The target was a helix-turn-helix domain-containing protein: MELSGFLAAMREREELSLRGLKERAADLDHAYIYRLEKGDRTSPSVDVRQKLAQALRLSEREAQVLELLAEQSVDDALYRLMLTDLRTPWEDMRDAARLSFRGERPTTEEAWMKRIQMIQDL

The starting antibody Fv, numbered sequentially along each chain, was: VH: EVQLVESGGGLVQPGGSLRLSCAASGFTFKNYSMNWVRQAPGKGLEWVSWIPSFIDAKYYADSVKGRFTISRDNAKNSLSLQMNSLRDEDTAVYYCARGEGKSFNGGMAVWGQGTTVTVSS VL: DIQMTQSPSSVSASVGDRVTITCRASQGINNYLAWYQQKPGKAPKFLIYAASKLDSGVPSRFSGSGSGTDFTLTISSLQPEDFATYYCLQDSYRLRTFGGGTKVEIK

Co-folded model of the target and the binder:
């Protein structure tokens, strides 16, 4: 999952056009948001991320995912766990995403849950 | 008016197949996670499967994994459950249930009336 | 998987009684617990979400409490329409689990 894909999915969920998104947060530049959703621009400022979270009506977990995606991409299976497993503390999800691996990174939810359990046991 | 209407239940022999459908109306179907929940005669509620609204994922109870397939058609406002390799223990009323709002974790606020599946030799 | 242990399995009570139903999760689920009421031949009715928040139109005699692993549904003064079976549901992660149910009967 990339920041671009996340922003596009959240805007679609809200049933907003780019113009409709600008209307919810009048100082968001819709041309800039379009470039973010296309992946032509990356690393939006803290101010832009806060405005996006408010205009897209993100939950607390979704806002945490936005902050992480502004730094790095996330494996699709881990991304699904971040959104569907709210019993797992955000810190453990974030730390799992930031880990360096000697071997192949996990590609399934089950494999990621195992890695998260290992982090929690430390 | 928000409505969910299940169909496709019936009598089937063990090892057989059925396809359940749920017709949704009165809300923006694509924005909601959808669930199947079943209840065997005289027994409690059992969650069967769900499909999120905005991520590409499908989840199943262990009791049905590999035999049942959940799917949705957002253009037709319909949810489906393909049930293969049916067993006696799959006999139940099957409910379609809508998740709460845009959250995956707010319970199931809207339910259909159910459709009955009977697996008997 | 998370197991949900609901107790008691049944309770006999009179109109006006205070009824308490409990659910226990096999591991922590924060507050991702819902309560349902079901009458014979009917679909379940949504009562409570997020452990303690009443759904719109649910009478204030219903209340929910708890977090982590131990949860309670309380009916402060039982009414004739409250005789039903009650279920808890956890939806804290990708798999969901109902409790076994509690039948509230006329004494």
């Amino acid at each position: 999952m990339e920041l671009s894909g996340f922003l596009a999915a959240m805007r679609e969920r809200e049933e907003l056009s780019l113009r409709g998104l600008k209307e919810r947060a009048a100082d968001l530049d819709h041309a800039y948001i379009y470039r973010l959703e296309k992946g032509d621009r990356t690393s939006p400022s803290v101010d832009v991320r806060q405005k996006l979270a408010q205009a897209l009506r993100l939950s607390e977990r979704e806002a945490q995912v936005l902050e992480l995606l502004a730094e790095q991409s996330v494996d699709d299976a881990l991304y699904r766990l971040m959104l569907t497993d709210l019993r797992t503390p955000w810190e453990d999800m974030r730390d799992a995403a930031r880990l360096s691996f000697r071997g192949e990174r996990p590609t399934t939810e089950e494999a990621w849950m195992k890695r998260i359990q290992m982090i929690q046991d430390l | 008016e928000v409505q969910l209407v299940e169909s496709g239940g019936g009598l089937v022999q063990p090892g057989g197949s059925l396809r359940l459908s749920c017709a949704a109306s009165g809300f923006t179907f694509k924005n909601y996670s959808m669930n199947w929940v079943r209840q065997a005669p005289g027994k409690g509620l059992e969650w069967v499967s769900w499909i999120p609204s905005f991520i590409d994922a499908k989840y199943y109870a262990d009791s049905v994994k590999g035999r049942f397939t959940i799917s949705r058609d957002n253009a037709k406002n319909s949810l489906s459950l393909q049930m293969n390799s049916l067993r006696d223990e799959d006999t139940a009323v099957y409910y379609c249930a809508r998740g709460e709002g845009k959250s995956f974790n707010g319970g199931m606020a809207v339910w259909g009336q159910g459709t009955t599946v009977t697996v008997s030799s | 998987d998370i197991q949900m242990t609901q107790s008691p399995s049944s309770v006999s009570a009179s109109v006006g009684d205070r009824v308490t139903i409990t659910c226990r999760a096999s591991q922590g689920i924060n507050n991702y617990l819902a309560w349902y009421q079901q009458k014979p031949g009917k679909a379940p009715k949504f009562l409570i979400y997020a452990a303690s928040k009443l759904d719109s139109g649910v009478p204030s005699r219903f209340s929910g409490s708890g977090s982590g692993t131990d949860f309670t549904l309380t009916i402060s003064s039982l009414q004739p329409e409250d005789f039903a079976t009650y279920y808890c549901l956890q939806d804290s992660y990708r798999l969901r689990t109902f409790g076994g149910g509690t039948k509230v009967e006329i004494k």

Every structure and every change in binding described here was computed, not measured.

## Candidate 1

The first candidate combined VH A57W with VL I29W and was predicted to weaken binding sharply. VH Ala57 in CDR-H2 had only grazed target Arg80, as VL Ile29 in CDR-L1 had target Arg87. With both tryptophans, no reliable binding arrangement emerged. Either bulky ring may have crowded its loop.

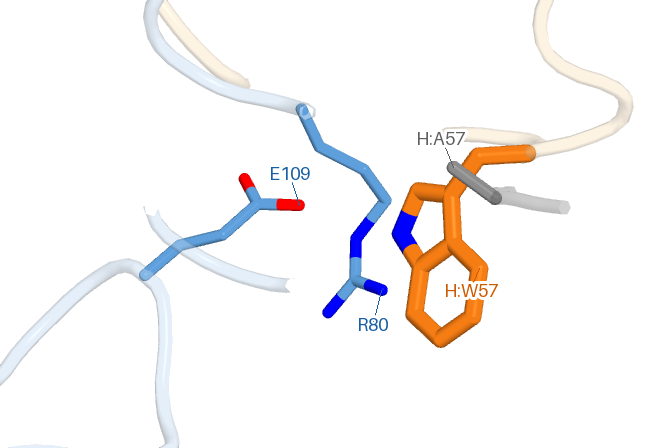
VH A57W near target Arg80 and Glu109, with the old side chain gray, the new one orange and target residues blue. In every panel, a dashed line is a polar contact in that particular model; a bond that most other predictions lack is treated as absent in the text.

## Candidate 2

VL R94E, in CDR-L3, greatly weakened predicted binding. The arginine had formed salt bridges with target Glu109 and Glu110 and rested against Met113. The mutant could not be placed with confidence, plausibly because the new glutamate repelled those acids.

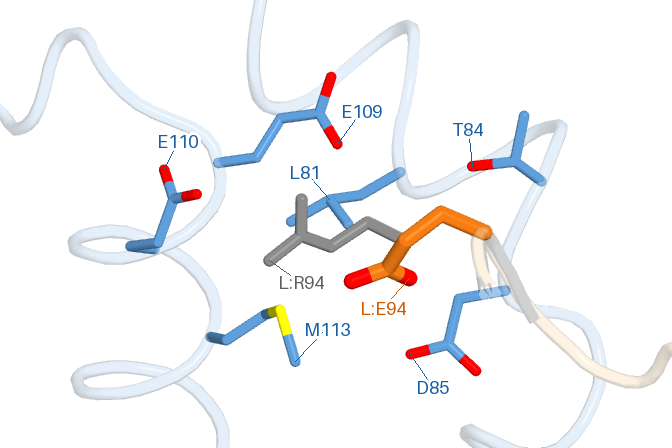
VL R94E laid onto the earlier pose, near target Glu109, Glu110 and Met113.

## Candidate 3

Pairing VH F54D with VL R94N was predicted to weaken binding severely. VH Phe54 in CDR-H2 had lain against target Met10, Arg13 and Leu83. Its ring and the charge of VL Arg94 were removed together, so the lack of a convincing complex could not be pinned on either.

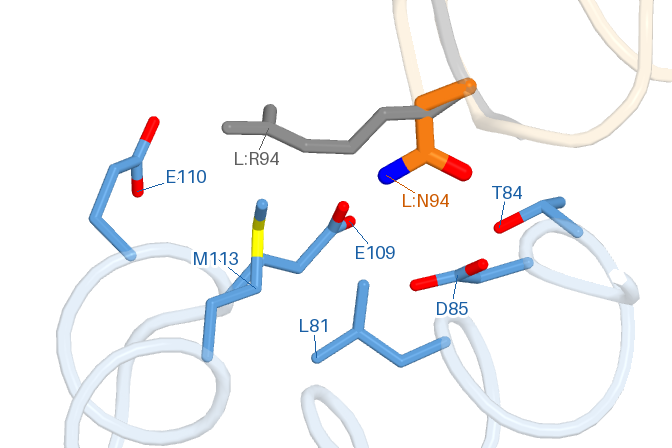
VL R94N superimposed on the earlier pose, beside target Thr84, Glu109 and Glu110.

## Candidate 4

With VH K102W in CDR-H3, predicted binding became far weaker. The lysine had run along target Arg13 and formed a salt bridge with Glu14. Tryptophan gave no dependable pose, perhaps because a rigid, neutral ring could not replace a flexible, charged chain. The starting Fv remained the best design so far.

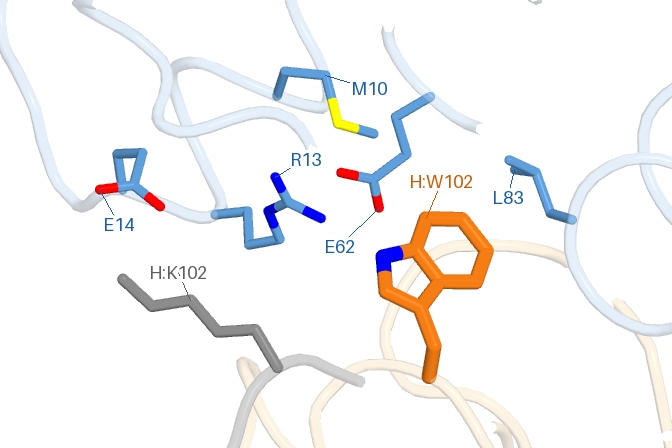
VH K102W laid onto the earlier pose, near target Arg13, Glu14 and Glu62.

## Candidate 5

VH S33N, in CDR-H1, was predicted to strengthen binding. Neither serine nor asparagine touched the target consistently, and VL Arg94 lost its contact with target Met113, so the contacts did not explain the gain. The mutation was carried forward.

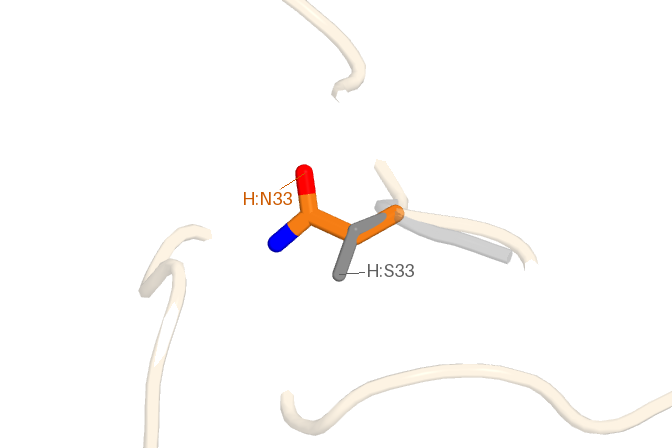
VH S33N, with no target residue close enough to draw.

## Candidate 6

Next came VH N31T in the same loop, which strengthened predicted binding. The asparagine had hydrogen-bonded to target Glu15 and the backbone of Arg13, whereas threonine simply sat against Glu15. A compact, branched side chain may have fitted better, and exposed hydrogen bonds are often worth little because water competes for them. The best design so far now carried VH S33N and N31T.

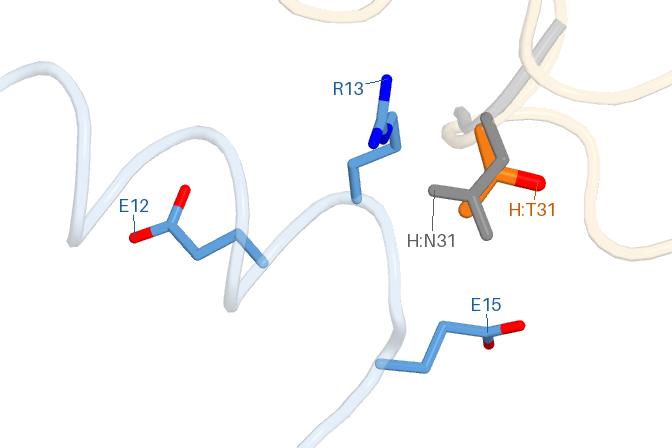
VH N31T beside target Glu12, Arg13 and Glu15.

## Candidate 7

VH F54D together with VL Y32F was predicted to weaken binding drastically. VH Phe54 had leaned on target Arg13, and VL Tyr32 in CDR-L1 on target Leu86. No trustworthy pose remained. Exchanging a ring for a charge seemed a likelier cause than deleting a hydroxyl, but neither mutation was tested alone.

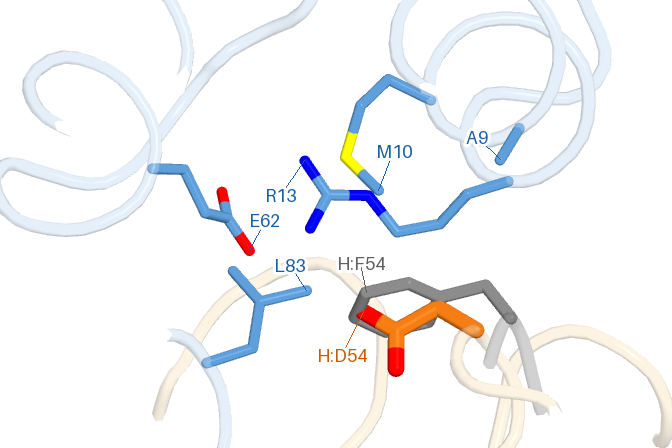
VH F54D overlaid on the earlier pose, near target Ala9, Met10, Arg13 and Leu83.

## Candidate 8

The single mutation VL Y32P left predicted binding much weaker. The tyrosine had covered target Leu86, and with proline the complex could not be modelled reliably. Proline offers less packing surface and restricts the backbone, so it may also have distorted the loop.

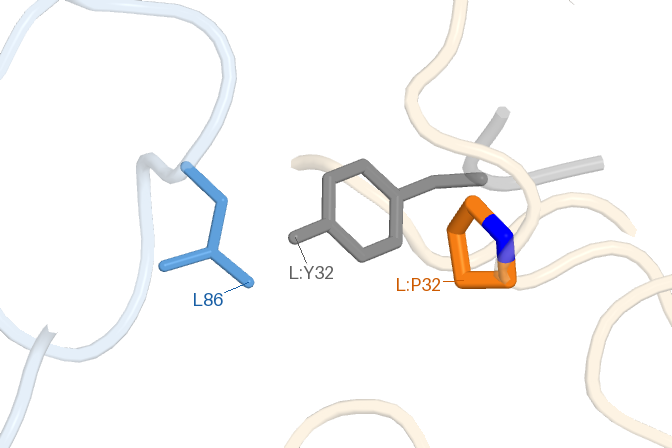
VL Y32P next to target Leu86.

## Candidate 9

VL R94S was predicted to leave binding about the same, and it was not kept. Serine gave up the salt bridges to target Glu109 and Glu110 and only brushed Thr84 and Glu109. Those bridges thus appeared dispensable in this background, suggesting that the earlier glutamate had suffered more from repulsion than from their loss.

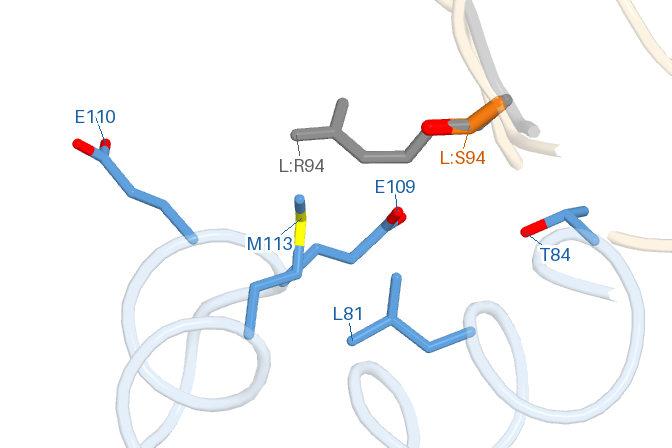
VL R94S near target Thr84, Glu109 and Glu110.

## Candidate 10

Combining VH N105W with VL Q27K weakened predicted binding. In CDR-H3, tryptophan touched target Leu86 as asparagine had, but neighbouring VH Phe104 lost contact with target Thr84. In CDR-L1, glutamine's hydrogen bond to target Arg87 gave way to a glancing contact between like charges. Either crowding or repulsion could have been responsible.

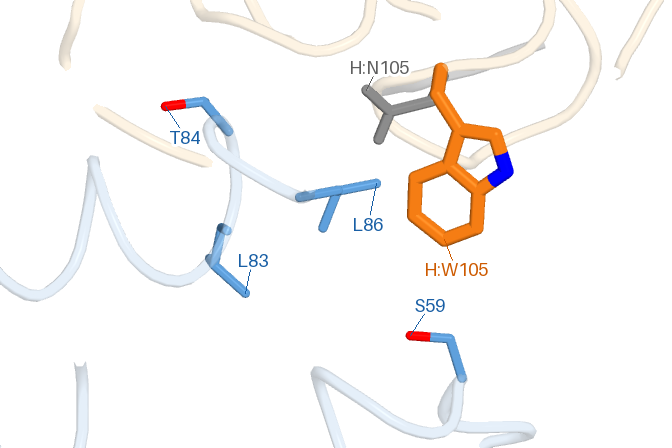
VH N105W near target Leu83, Thr84 and Leu86.

## Candidate 11

For VH I55K in CDR-H2, the prediction was a steep weakening of binding. Isoleucine had nestled against target Arg80, while the lysine variant found no convincing placement. The carbon stem of an arginine can accept a hydrophobic partner, but its charged tip probably repelled lysine.

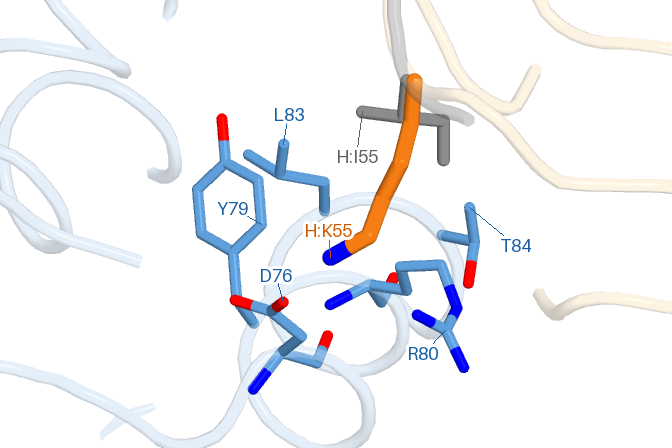
VH I55K laid onto the earlier pose, beside target Tyr79 and Arg80.

## Candidate 12

One residue along, VH D56Q was predicted to weaken binding greatly. Aspartate had only skimmed target Arg80. With glutamine, the antibody adopted a different pose in which this residue lightly touched target Leu122. A negative charge near Arg80 may have helped orient the loop, though so faint a contact hardly explained the size of the loss.

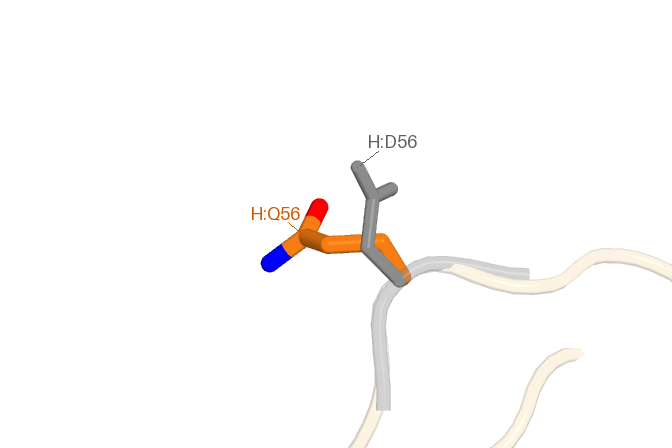
VH D56Q with the old binder laid onto the new pose and no target residue near enough to draw.

## Candidate 13

VL N30S, in CDR-L1, made little difference to predicted binding. The asparagine's hydrogen bond to the backbone of target Leu86 vanished, and serine made no lasting contact. Meanwhile VL Arg94 gained a backbone-to-backbone hydrogen bond with target Thr84, possibly in compensation. The asparagine was retained.

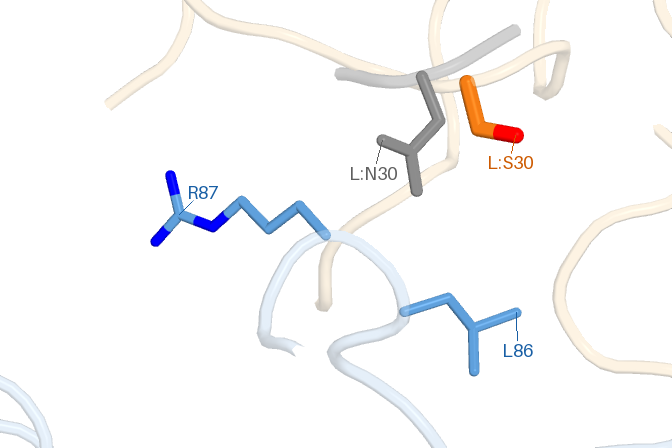
VL N30S near target Leu86 and Arg87.

## Candidate 14

Together, VH T28A and VH T31R in CDR-H1 were predicted to weaken binding. Both threonines had rested on target Glu15. Alanine lost that contact, while arginine kept it and added a salt bridge to Glu15 and a hydrogen bond to the backbone of target Arg13. The lost packing, or the cost of ordering a long side chain, may have outweighed the new bonds.

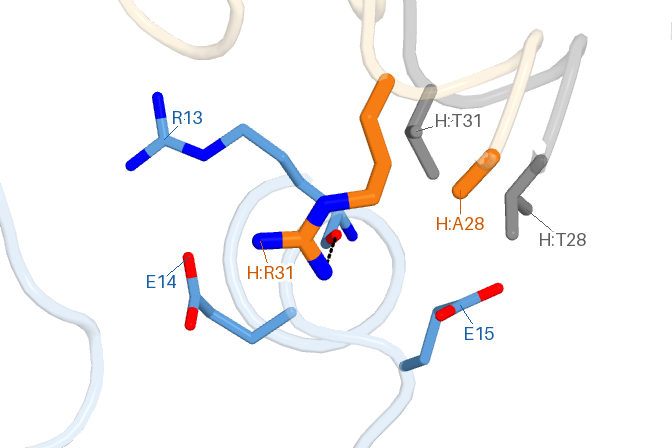
VH T31R and T28A beside target Arg13, Glu14 and Glu15.

## Candidate 15

With VL Y32L, predicted binding was essentially unchanged. Leucine met target Leu86 just as tyrosine had. Set beside the proline result, this suggested that the site needed hydrophobic surface on an undistorted loop, but not necessarily an aromatic ring. Tyrosine stayed.

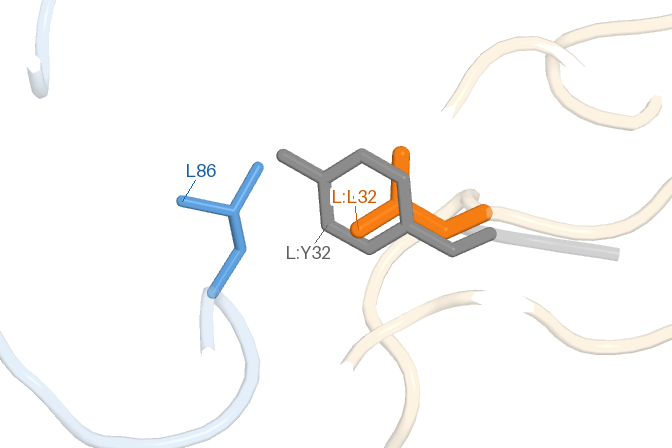
VL Y32L next to target Leu86.

## Candidate 16

VH G99P and VH G106N, both in CDR-H3, were jointly predicted to strengthen binding. Neither position engaged the target steadily before or after. Elsewhere, VH Phe54 gained contact with target Ala9, and VL Arg94 formed a backbone-to-backbone hydrogen bond with target Thr84. Replacing flexible glycines may have steadied the loop, though neither mutation could be credited alone. Both joined the best design so far.

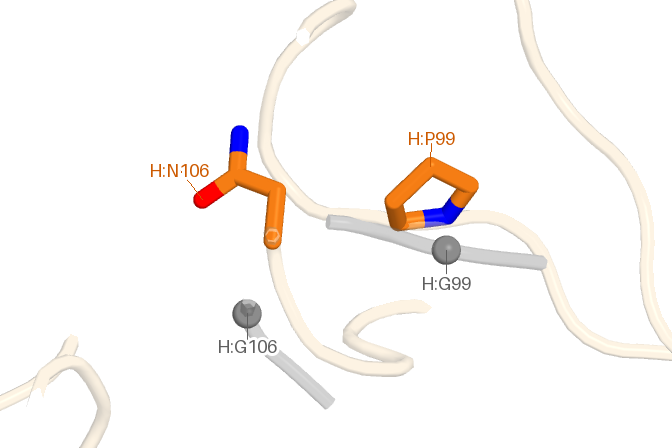
VH G99P and G106N, with no target residue close enough to show.

## Candidate 17

VH T31Y was predicted to weaken binding by a wide margin. Threonine had touched target Arg13 and Glu15, and tyrosine reached Glu12 as well. However, VH Thr28 lost its hydrogen bond and packing with target Glu15, and VH Phe54 parted from target Ala9. The large ring apparently gained its contact by displacing its neighbours.

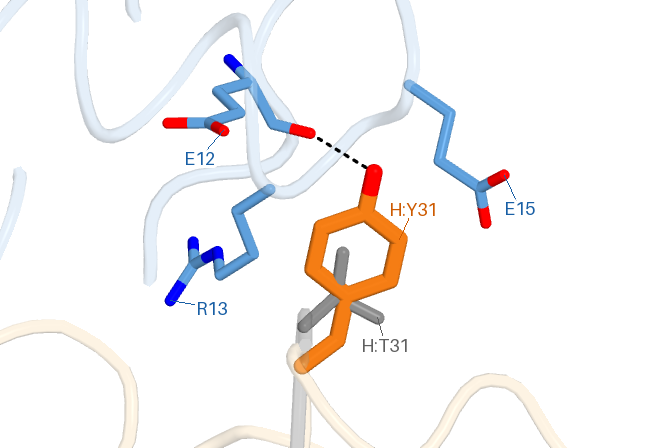
VH T31Y beside target Glu12, Arg13 and Glu15.

## The final design

The best design overall was candidate 16, carrying VH N31T, S33N, G99P and G106N with VL unchanged. It was predicted to bind far more strongly than the starting Fv, through a confidently modelled interface.

Its sequence was: VH: EVQLVESGGGLVQPGGSLRLSCAASGFTFKTYNMNWVRQAPGKGLEWVSWIPSFIDAKYYADSVKGRFTISRDNAKNSLSLQMNSLRDEDTAVYYCARPEGKSFNNGMAVWGQGTTVTVSS VL: DIQMTQSPSSVSASVGDRVTITCRASQGINNYLAWYQQKPGKAPKFLIYAASKLDSGVPSRFSGSGSGTDFTLTISSLQPEDFATYYCLQDSYRLRTFGGGTKVEIK

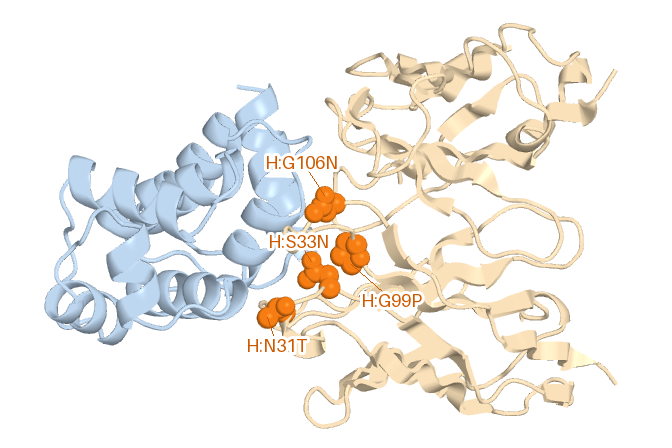
The final complex, with the target pale blue, the binder pale orange and side chains that differ from the start as orange spheres.

## What the predictions favored

Around target Glu12, Arg13 and Glu15, the predictions favored compact threonines at VH 28 and 31, with VH Lys30 and Lys102 supplying salt bridges. Hydrophobic side chains covered the target's helices: VH Phe54 met Ala9, Glu12 and Arg13, VH Ile55 met Tyr79 and Arg80, and VH Trp50 and Phe104 met Thr84.

The target loop from Asp85 to Arg87 was held by VH Asn105 and VL Gln27, Asn30, Tyr32, Ser92 and Tyr93. Leucine served about equally at VL 32, as did serine at VL 30. VH Tyr59 hydrogen-bonded to target Glu109, and beside that acidic patch VL 94 accepted arginine or serine.

The predictions disfavored like charges facing each other, as with glutamate at VL 94 or lysine at VH 55. They also went against large rings at VH 31 and 102, proline at VL 32 and glutamine in place of VH Asp56. What they rewarded was keeping the existing interface while making modest changes in CDR-H1 and CDR-H3, mostly at positions that did not steadily touch the target.